# Reading a Basic Helix: A Small Binder on an HTH-like Domain

What should a binder place against an arginine on an exposed helix, with a lysine right beside it? That arginine sits on our target, an HTH-like domain-containing protein from Alphaproteobacteria; the sequence shown may be one domain of it. Every structure and every change in binding discussed here is a model's prediction, and none of it has been observed at the bench.

Target: MRLEDAAKALRAMYDDPATGKAVSIHLFGIRYADSLKGMPLEEIVIRAGLPKSYQTEVRKGINLARHVVEK

Starting binder, 80 residues: SETTRRSRRYSSRLRRAEDAGDLDAFARILDEMVSFLRRVAAAAAAASGSSSSSLRAAIRLAGLFGLDDDFDADKFYILP

Modelled complex:
Amino acid sequence: MRLEDAAKALRAMYDDPATGKAVSIHLFGIRYADSLKGMPLEEIVIRAGLPKSYQTEVRKGINLARHVVEK
Amino acid sequence: SETTRRSRRYSSRLRRAEDAGDLDAFARILDEMVSFLRRVAAAAAAASGSSSSSLRAAIRLAGLFGLDDDFDADKFYILP
Repeated sequence: MRLEDAAKALRAMYDDPATGKAVSIHLFGIRYADSLKGMPLEEIVIRAGLPKSYQTEVRKGINLARHVVEK
Repeated sequence: SETTRRSRRYSSRLRRAEDAGDLDAFARILDEMVSFLRRVAAAAAAASGSSSSSLRAAIRLAGLFGLDDDFDADKFYILP
């Protein structure tokens, strides 16, 4: 997955009113965990128009992917 | 409480690992935190025997995400 594609997906999920802003960041990390492996999370969140500190919440989601199932 | 103090220590360790660029440590610390919260949830469920204990456990795991918005604990199924 390209950096542009990751940022676009994060922005789209963050803007989706059905999901909620907090949940969307963790869900993004959970959903795309395999694709985000090795990617620069700080640049992804900045490009999505979000504070760089949100990278921690994405990283939590990536590492939670093996512990939870979305439904 | 003991649970709150442990959760704060985990959060501090996660931030330090991320700041150091030690992503393997971040993953291990998160796994430890999840294991701890599962034990808390199991103990609470055993003591009460009710679904409200399960809800409290899910809220505690949601607190692991670091955001307190309209997090809906019912949207996630925690693997054993």

The arginine is the target's R59. Around it on the same helix lie Q55, T56, K60, N63 and L64, and further on come R66 and H67. The chain then runs into a strand, V68 to E70, and ends at K71. So the surface is largely basic, with greasy patches at L27, I30 and L64.

In the starting model, the binder's helix 1 sends E18 to R59 as a salt bridge. Helix 2 lays L23, F26 and L30 along the target helix and pairs D31 with R66. Helix 3 brings F65 to H26 and L64, while the binder's last strand pairs with the target's through backbone hydrogen bonds. This is our first baseline.

## Helix 1 and the loop before the strand

How would you rate S11N + K75R as a modification to the binder's binding?

Prediction: beneficial, most likely. On helix 1, S11 has no lasting contact with the target, while N11 hydrogen-bonds to the target's K60. In the loop before the strand, residue 75 keeps its backbone pairing with K71, though R75 now sits near R31, another positive charge. Next door, F76 also comes to pack on E70. Asparagine's longer polar side chain probably suits K60 better than serine's, but the edits arrive together and can't be credited separately. Both enter the baseline.

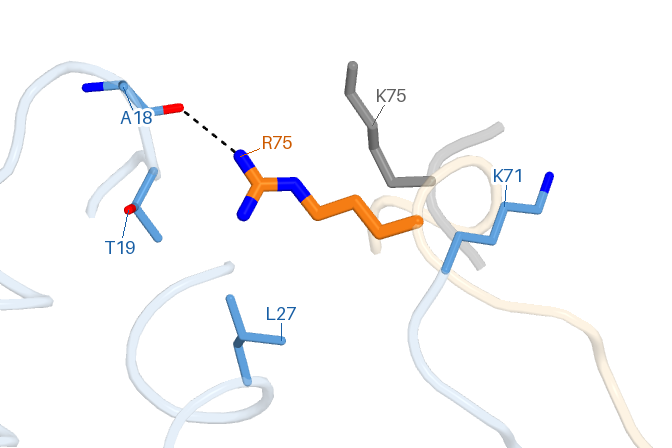
Close-up of K75R, with the old side chain in gray, the new one in orange and the target's A18, T19, L27 and K71 in blue. These views use one predicted model apiece and draw its polar contacts as dashes; the text follows the consensus of the predictions, so the two can differ.

## Helix 2 along the target's helix

Which label fits L23H + L30F: beneficial, detrimental or neutral?

Prediction: beneficial. Both residues face the target from helix 2. L23 only packs on R59; H23 packs there and hydrogen-bonds to it as well. L30 rests on K60 and N63, whereas F30 reaches K60, N63, L64 and H67. Meanwhile E18 trades its hydrogen bond to T56 for one to Q55. The larger aromatic side chain at 30 probably covers more of the helix, though the pair shares the credit. Both edits join the baseline.

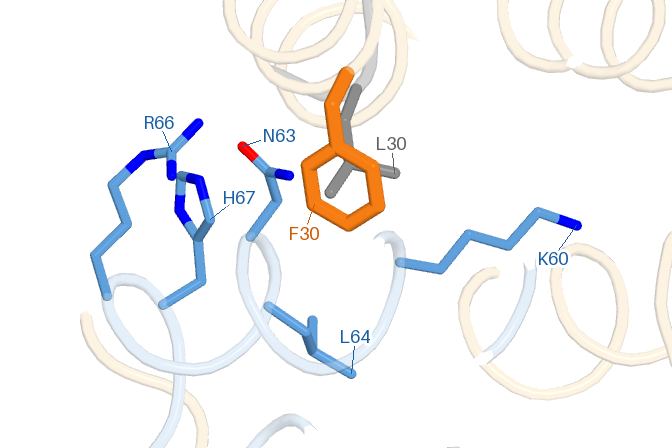
Close-up of L30F with the target's K60, N63, L64, R66 and H67.

How would you characterise the effect of H23W + R38T on binding to the target?

Prediction: unfavourable; binding suffers. W23 spreads over Q55, T56 and R59 but gives up the hydrogen bond to R59. Elsewhere, N11 loses its bond to K60, and E18 moves its bond from Q55 back to T56. R75 does gain a salt bridge with E70. At the far end of helix 2, R38 merely grazes H67, and T38 has no lasting contact. The tryptophan's added bulk probably doesn't repay the lost polar links. The baseline keeps H23 and R38.

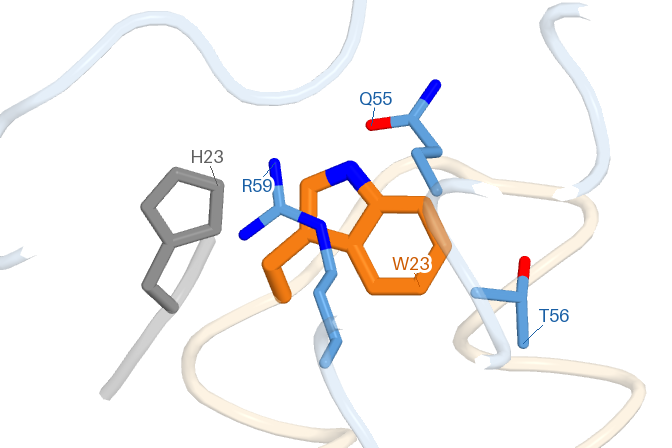
Close-up of H23W with the target's Q55, T56 and R59.

Does the A27K + F30H mutant gain or lose affinity for the target compared with the baseline?

Prediction: it loses affinity. A27 is a small residue on helix 2 whose backbone hydrogen-bonds to the target's R66. K27 shows no such bond and sets a positive charge near that arginine. H30 still packs on K60, N63 and L64, but no longer on H67. E18 drops its bond to Q55, and two loop residues, L67 and F71, lose packing on I25 and L64. Repulsion between K27 and R66 probably contributes, though the effect of F30H can't be separated. Neither edit is kept.

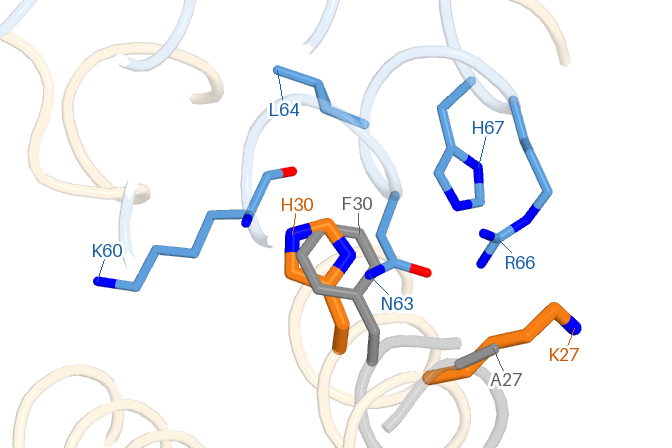
Close-up of F30H and A27K with the target's K60, N63, L64, R66 and H67.

## Across the helices and the connecting loop

Briefly, N11Q + F71V and binding?

Prediction: no real effect. On helix 1, Q11 hydrogen-bonds to K60 just as N11 does. In the loop after helix 3, F71 packs on H26 and L64, while the smaller V71 only brushes V23. The shared amide group probably explains why position 11 accepts either residue. The contacts don't say why the lost packing at 71 fails to register. The baseline stands, with N11 and F71.

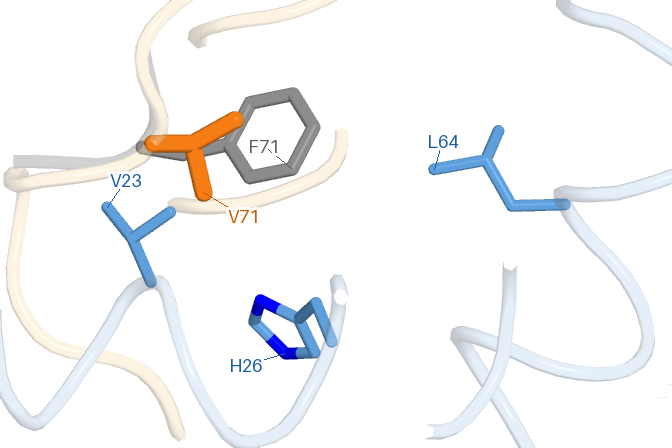
Close-up of F71V with the target's V23, H26 and L64.

How would you rate F26Y + A62I as a modification to the binder's binding?

Prediction: harmful, most likely. F26, on helix 2, packs on T56, R59, K60 and N63. Y26 keeps only R59 and N63, adding a side-chain hydrogen bond to the backbone of K60. N11 loses its bond to K60, and E18 loses both its bond to Q55 and its packing there. On helix 3, residue 62 has no lasting contact in either form. Tyrosine's extra polar group probably doesn't make up for the lost packing. The baseline is unchanged.

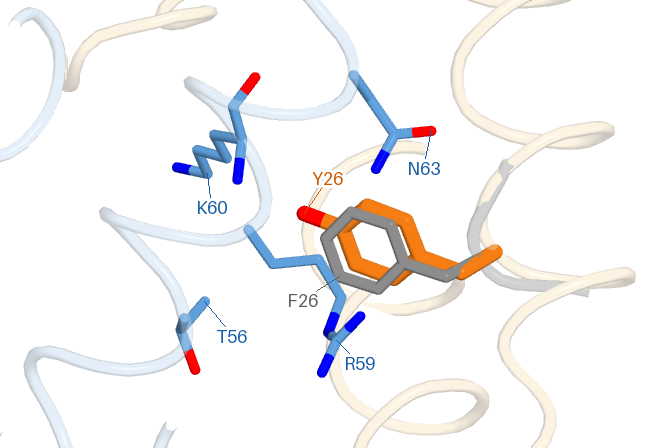
Close-up of F26Y with the target's T56, R59, K60 and N63.

Which label fits R15E + D31N: beneficial, detrimental or neutral?

Prediction: neutral. On helix 1, R15 lightly touches S53 and T56, whereas E15 packs on T56 and hydrogen-bonds to it. On helix 2, D31 forms a salt bridge with R66 and a hydrogen bond to H67; N31 retains only a hydrogen bond to R66. A27's backbone bond to R66 and F30's packing on H67 also go. The new polar contact at 15 may offset the lost charge pairing at 31. The baseline keeps R15 and D31.

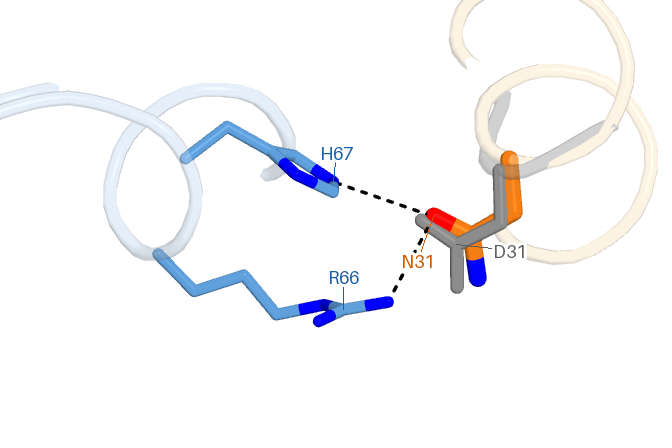
Close-up of D31N with the target's R66 and H67.

How would you characterise the effect of R56K + D68N on binding to the target?

Prediction: neutral; binding is essentially unaltered. R56, on helix 3, sits near the target's K71, positive against positive, and K56 does the same. In the following loop, D68 packs on A22, while N68 holds nothing steadily. Its neighbour L67 lets go of I25. Lysine keeps arginine's charge, which probably leaves the situation at 56 much as it was. Neither edit is carried forward.

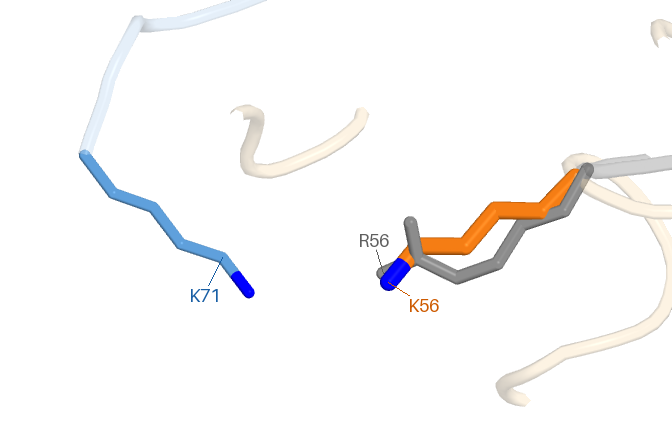
Close-up of R56K with the target's K71.

## Helix 3 and the paired strand

Does the R60L + Y77E mutant gain or lose affinity for the target compared with the baseline?

Prediction: it gains affinity. On helix 3, R60 has no lasting contact, while L60 just reaches the target's L64. On the strand, residue 77 pairs backbone to backbone with V69 in both forms. Around them, the binder's own L64 now packs on the target's L64, F71 shifts from that leucine to V23, and R75 packs on E70. L67 gives up I25 and E57. Near the target's greasy L64, leucine is probably a better neighbour than charged arginine, but Y77E may matter too. Both edits enter the baseline.

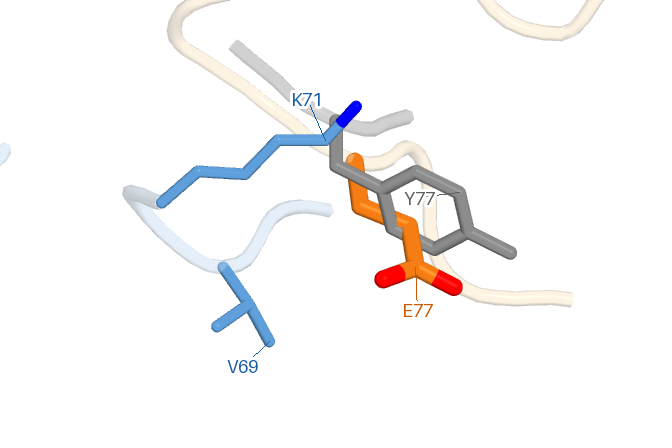
Close-up of Y77E with the target's V69 and K71.

Briefly, F65Y + E77R and binding?

Prediction: impairs it. F65, on helix 3, packs on H26, K60 and L64. Y65 keeps all of that and adds side-chain hydrogen bonds to the backbone of K60 and G61. R77 keeps the strand pairing with V69. So the contacts don't explain the loss. One possible reason is charge: R77 replaces a negative residue with a positive one near the target's K71. The baseline keeps F65 and E77.

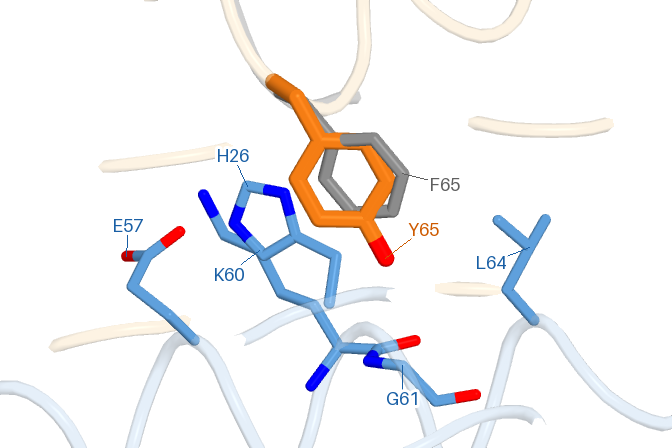
Close-up of F65Y with the target's H26, E57, K60, G61 and L64.

How would you rate F65Y + D68F as a modification to the binder's binding?

Prediction: harmful, most likely. Here Y65 has no lasting contact, so the packing on H26, K60 and L64 disappears. In the loop, D68 touches nothing steadily, while F68 packs on H26. The backbone bond from the binder's L64 to K60 goes, as does the salt bridge between R75 and E70. One new aromatic contact probably can't replace the packing F65 provides, though the two edits remain tangled. The baseline holds.

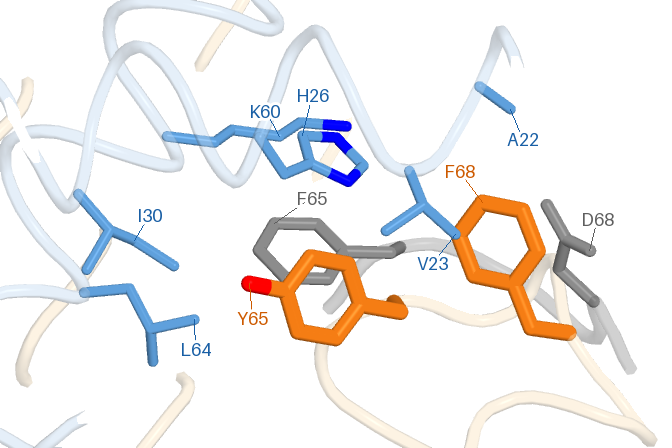
Close-up of F65Y and D68F with the target's A22, V23, H26, I30, K60 and L64.

## The acids of helices 1 and 2, with helix 3 behind

Which label fits E18D + L64R: beneficial, detrimental or neutral?

Prediction: detrimental, and strongly so. On helix 1, D18 keeps the salt bridge with R59 and bonds to T56, through both its side chain and its backbone, but loses Q55. On helix 3, the binder's L64 packs on the target's L64 and bonds to K60 through its own backbone; R64 does neither. A charged arginine is probably a poor substitute for a leucine against a greasy partner. Still, no mutant here tests either edit alone. The baseline keeps E18 and L64.

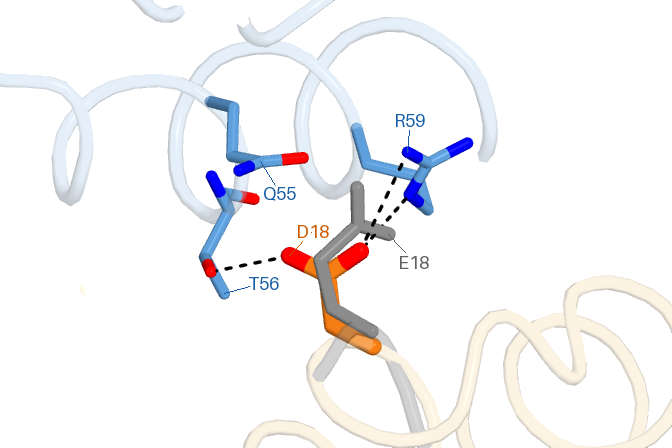
Close-up of E18D with the target's Q55, T56 and R59.

How would you characterise the effect of D31Y + F65Y on binding to the target?

Prediction: unfavourable; binding suffers badly. D31 gives R66 a salt bridge and H67 a hydrogen bond. Y31 only packs on H67, leaving R66 without that partner. Y65 packs on H26, K60 and L64 just as F65 does. F30 loses H67, and R75 loses its packing on E70. Tyrosine lacks aspartate's negative charge, a probable part of the loss; N31 also lacks it, but at least keeps a bond to R66. Neither edit is kept.

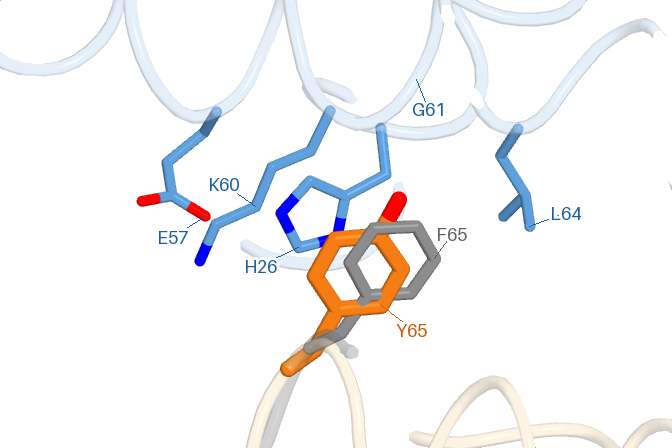
Close-up of F65Y with the target's H26, E57, K60, G61 and L64.

## The loop and strand at the binder's end

Does the R75F + L79I mutant gain or lose affinity for the target compared with the baseline?

Prediction: it loses affinity. R75 packs on L27 and E70 and forms a salt bridge with E70, despite the nearby positive charge of R31. F75 keeps only the backbone pairing with K71. At the chain's end, I79 repeats what L79 does: a backbone pairing with H67 and packing on H67, V68 and V69. The missing charge pairing with E70 may contribute, but R31's repulsion goes too, so the contacts leave the cause open. The baseline stands.

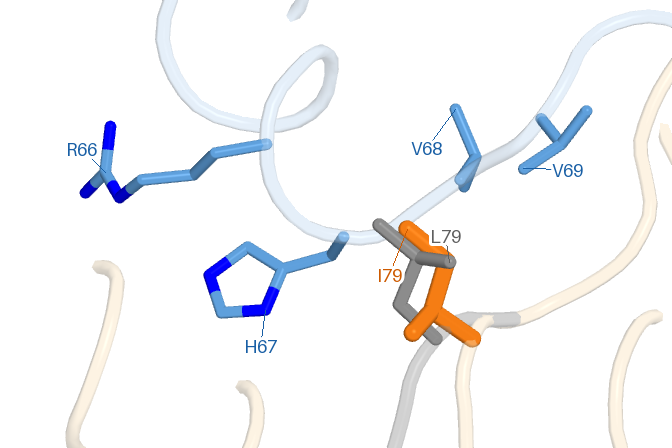
Close-up of L79I with the target's R66, H67, V68 and V69.

Briefly, R75L + E77Y and binding?

Prediction: no real effect. L75 sheds the same side-chain contacts as F75, salt bridge included, and keeps the backbone pairing with K71. This time binding holds level. Y77 still pairs with V69 and also packs on K71, while D74 gains a backbone hydrogen bond to K71. Those additions may balance what leaves with R75. The baseline keeps R75 and E77.

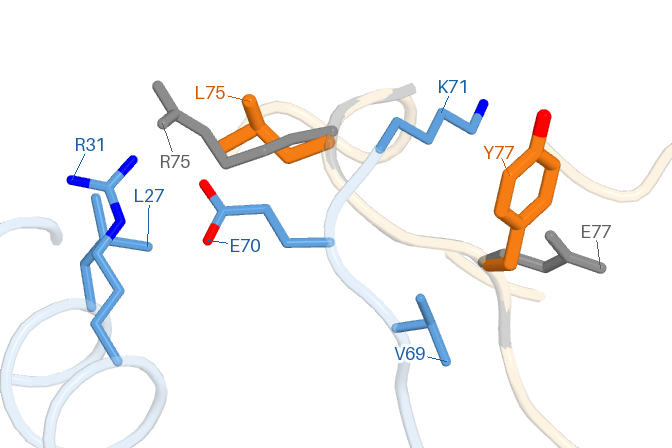
Close-up of R75L and E77Y with the target's L27, R31, V69, E70 and K71.

How would you rate H23D + E77F as a modification to the binder's binding?

Prediction: neutral, most likely. H23 packs on R59 and hydrogen-bonds to it, whereas D23 only skims it. F77 keeps the pairing with V69 and packs on K71, and D74 again bonds to K71 through its backbone. E18 moves its hydrogen bonding from Q55 to T56, and F26 loses T56. The added aromatic packing at K71 may offset the weaker hold on R59. Neither edit is carried forward.

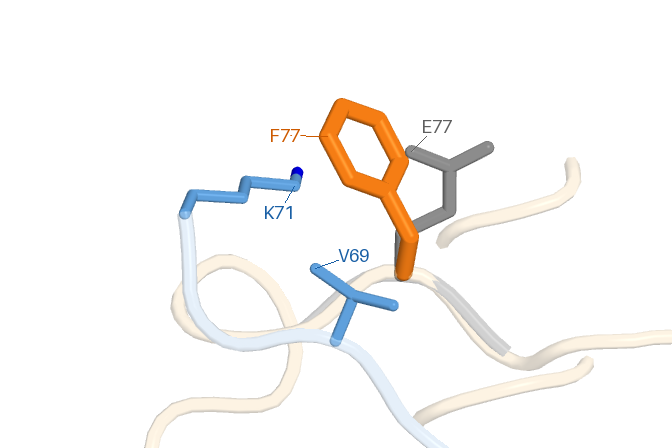
Close-up of E77F with the target's V69 and K71.

## The aromatic pair of helix 2

Which label fits F26I + F30Y: beneficial, detrimental or neutral?

Prediction: detrimental, by a wide margin. In the baseline, F26 packs on T56, R59, K60 and N63, and F30 on K60, N63, L64 and H67. For I26 and Y30, the model offers no placement reliable enough to read contacts from, so the loss can't be traced in detail. Isoleucine lacks phenylalanine's aromatic ring, which probably matters at 26, but Y30 changes alongside it. The baseline keeps both phenylalanines.

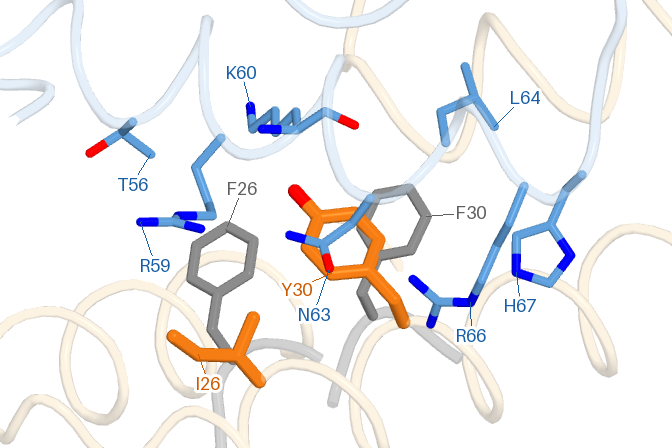
Close-up of F30Y and F26I with the target's T56, R59, K60, N63, L64, R66 and H67.

## The whole interface

The best design overall carries S11N + K75R + L23H + L30F + R60L + Y77E, and its binding is predicted to be far better than the starting design's.

Final binder: SETTRRSRRYNSRLRRAEDAGDHDAFARIFDEMVSFLRRVAAAAAAASGSSSSSLRAAILLAGLFGLDDDFDADRFEILP

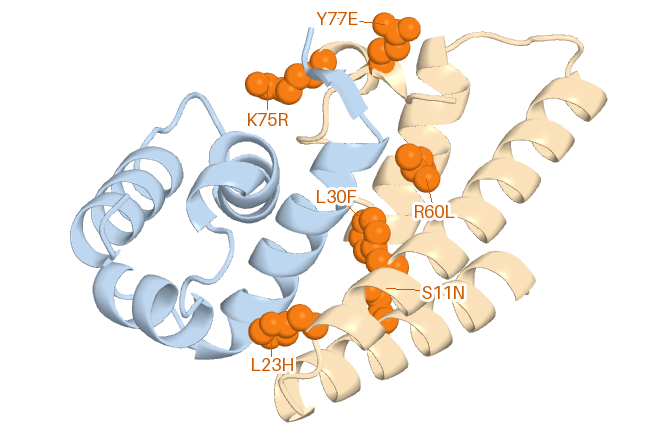
The whole final complex, target in pale blue and binder in pale orange, with the side chains that differ from the start as orange spheres.

What does this target want from a binder? The predictions favor phenylalanine at 26 and 30, lying along the target's helix from T56 to H67; every replacement tried there loses, though always with a companion edit. They favor polar or acidic partners for the basic residues: N11 or Q11 for K60, E18 for R59, and D31 for R66. N31 holds level beside R15E, while Y31 falls far in its pair. H23 serves R59 well; tryptophan there sits in a losing pair, and aspartate in a level one.

On helix 3, the predictions favor leucine at 64 and phenylalanine at 65. Y65 appears in three losing mutants, never alone, so the suspicion is fair but unproven. At the strand, backbone pairing with V69 survives every edit at 77, where glutamate, tyrosine and phenylalanine all look acceptable and arginine doubtful. Position 75 is similarly open: leucine holds level in one pair, phenylalanine loses in another.

What is best avoided? Added positive charge near R66 or K71, as K27 and R77 suggest, and charge in place of the greasy L64. Each warning comes from paired edits, so each is a good candidate for testing alone.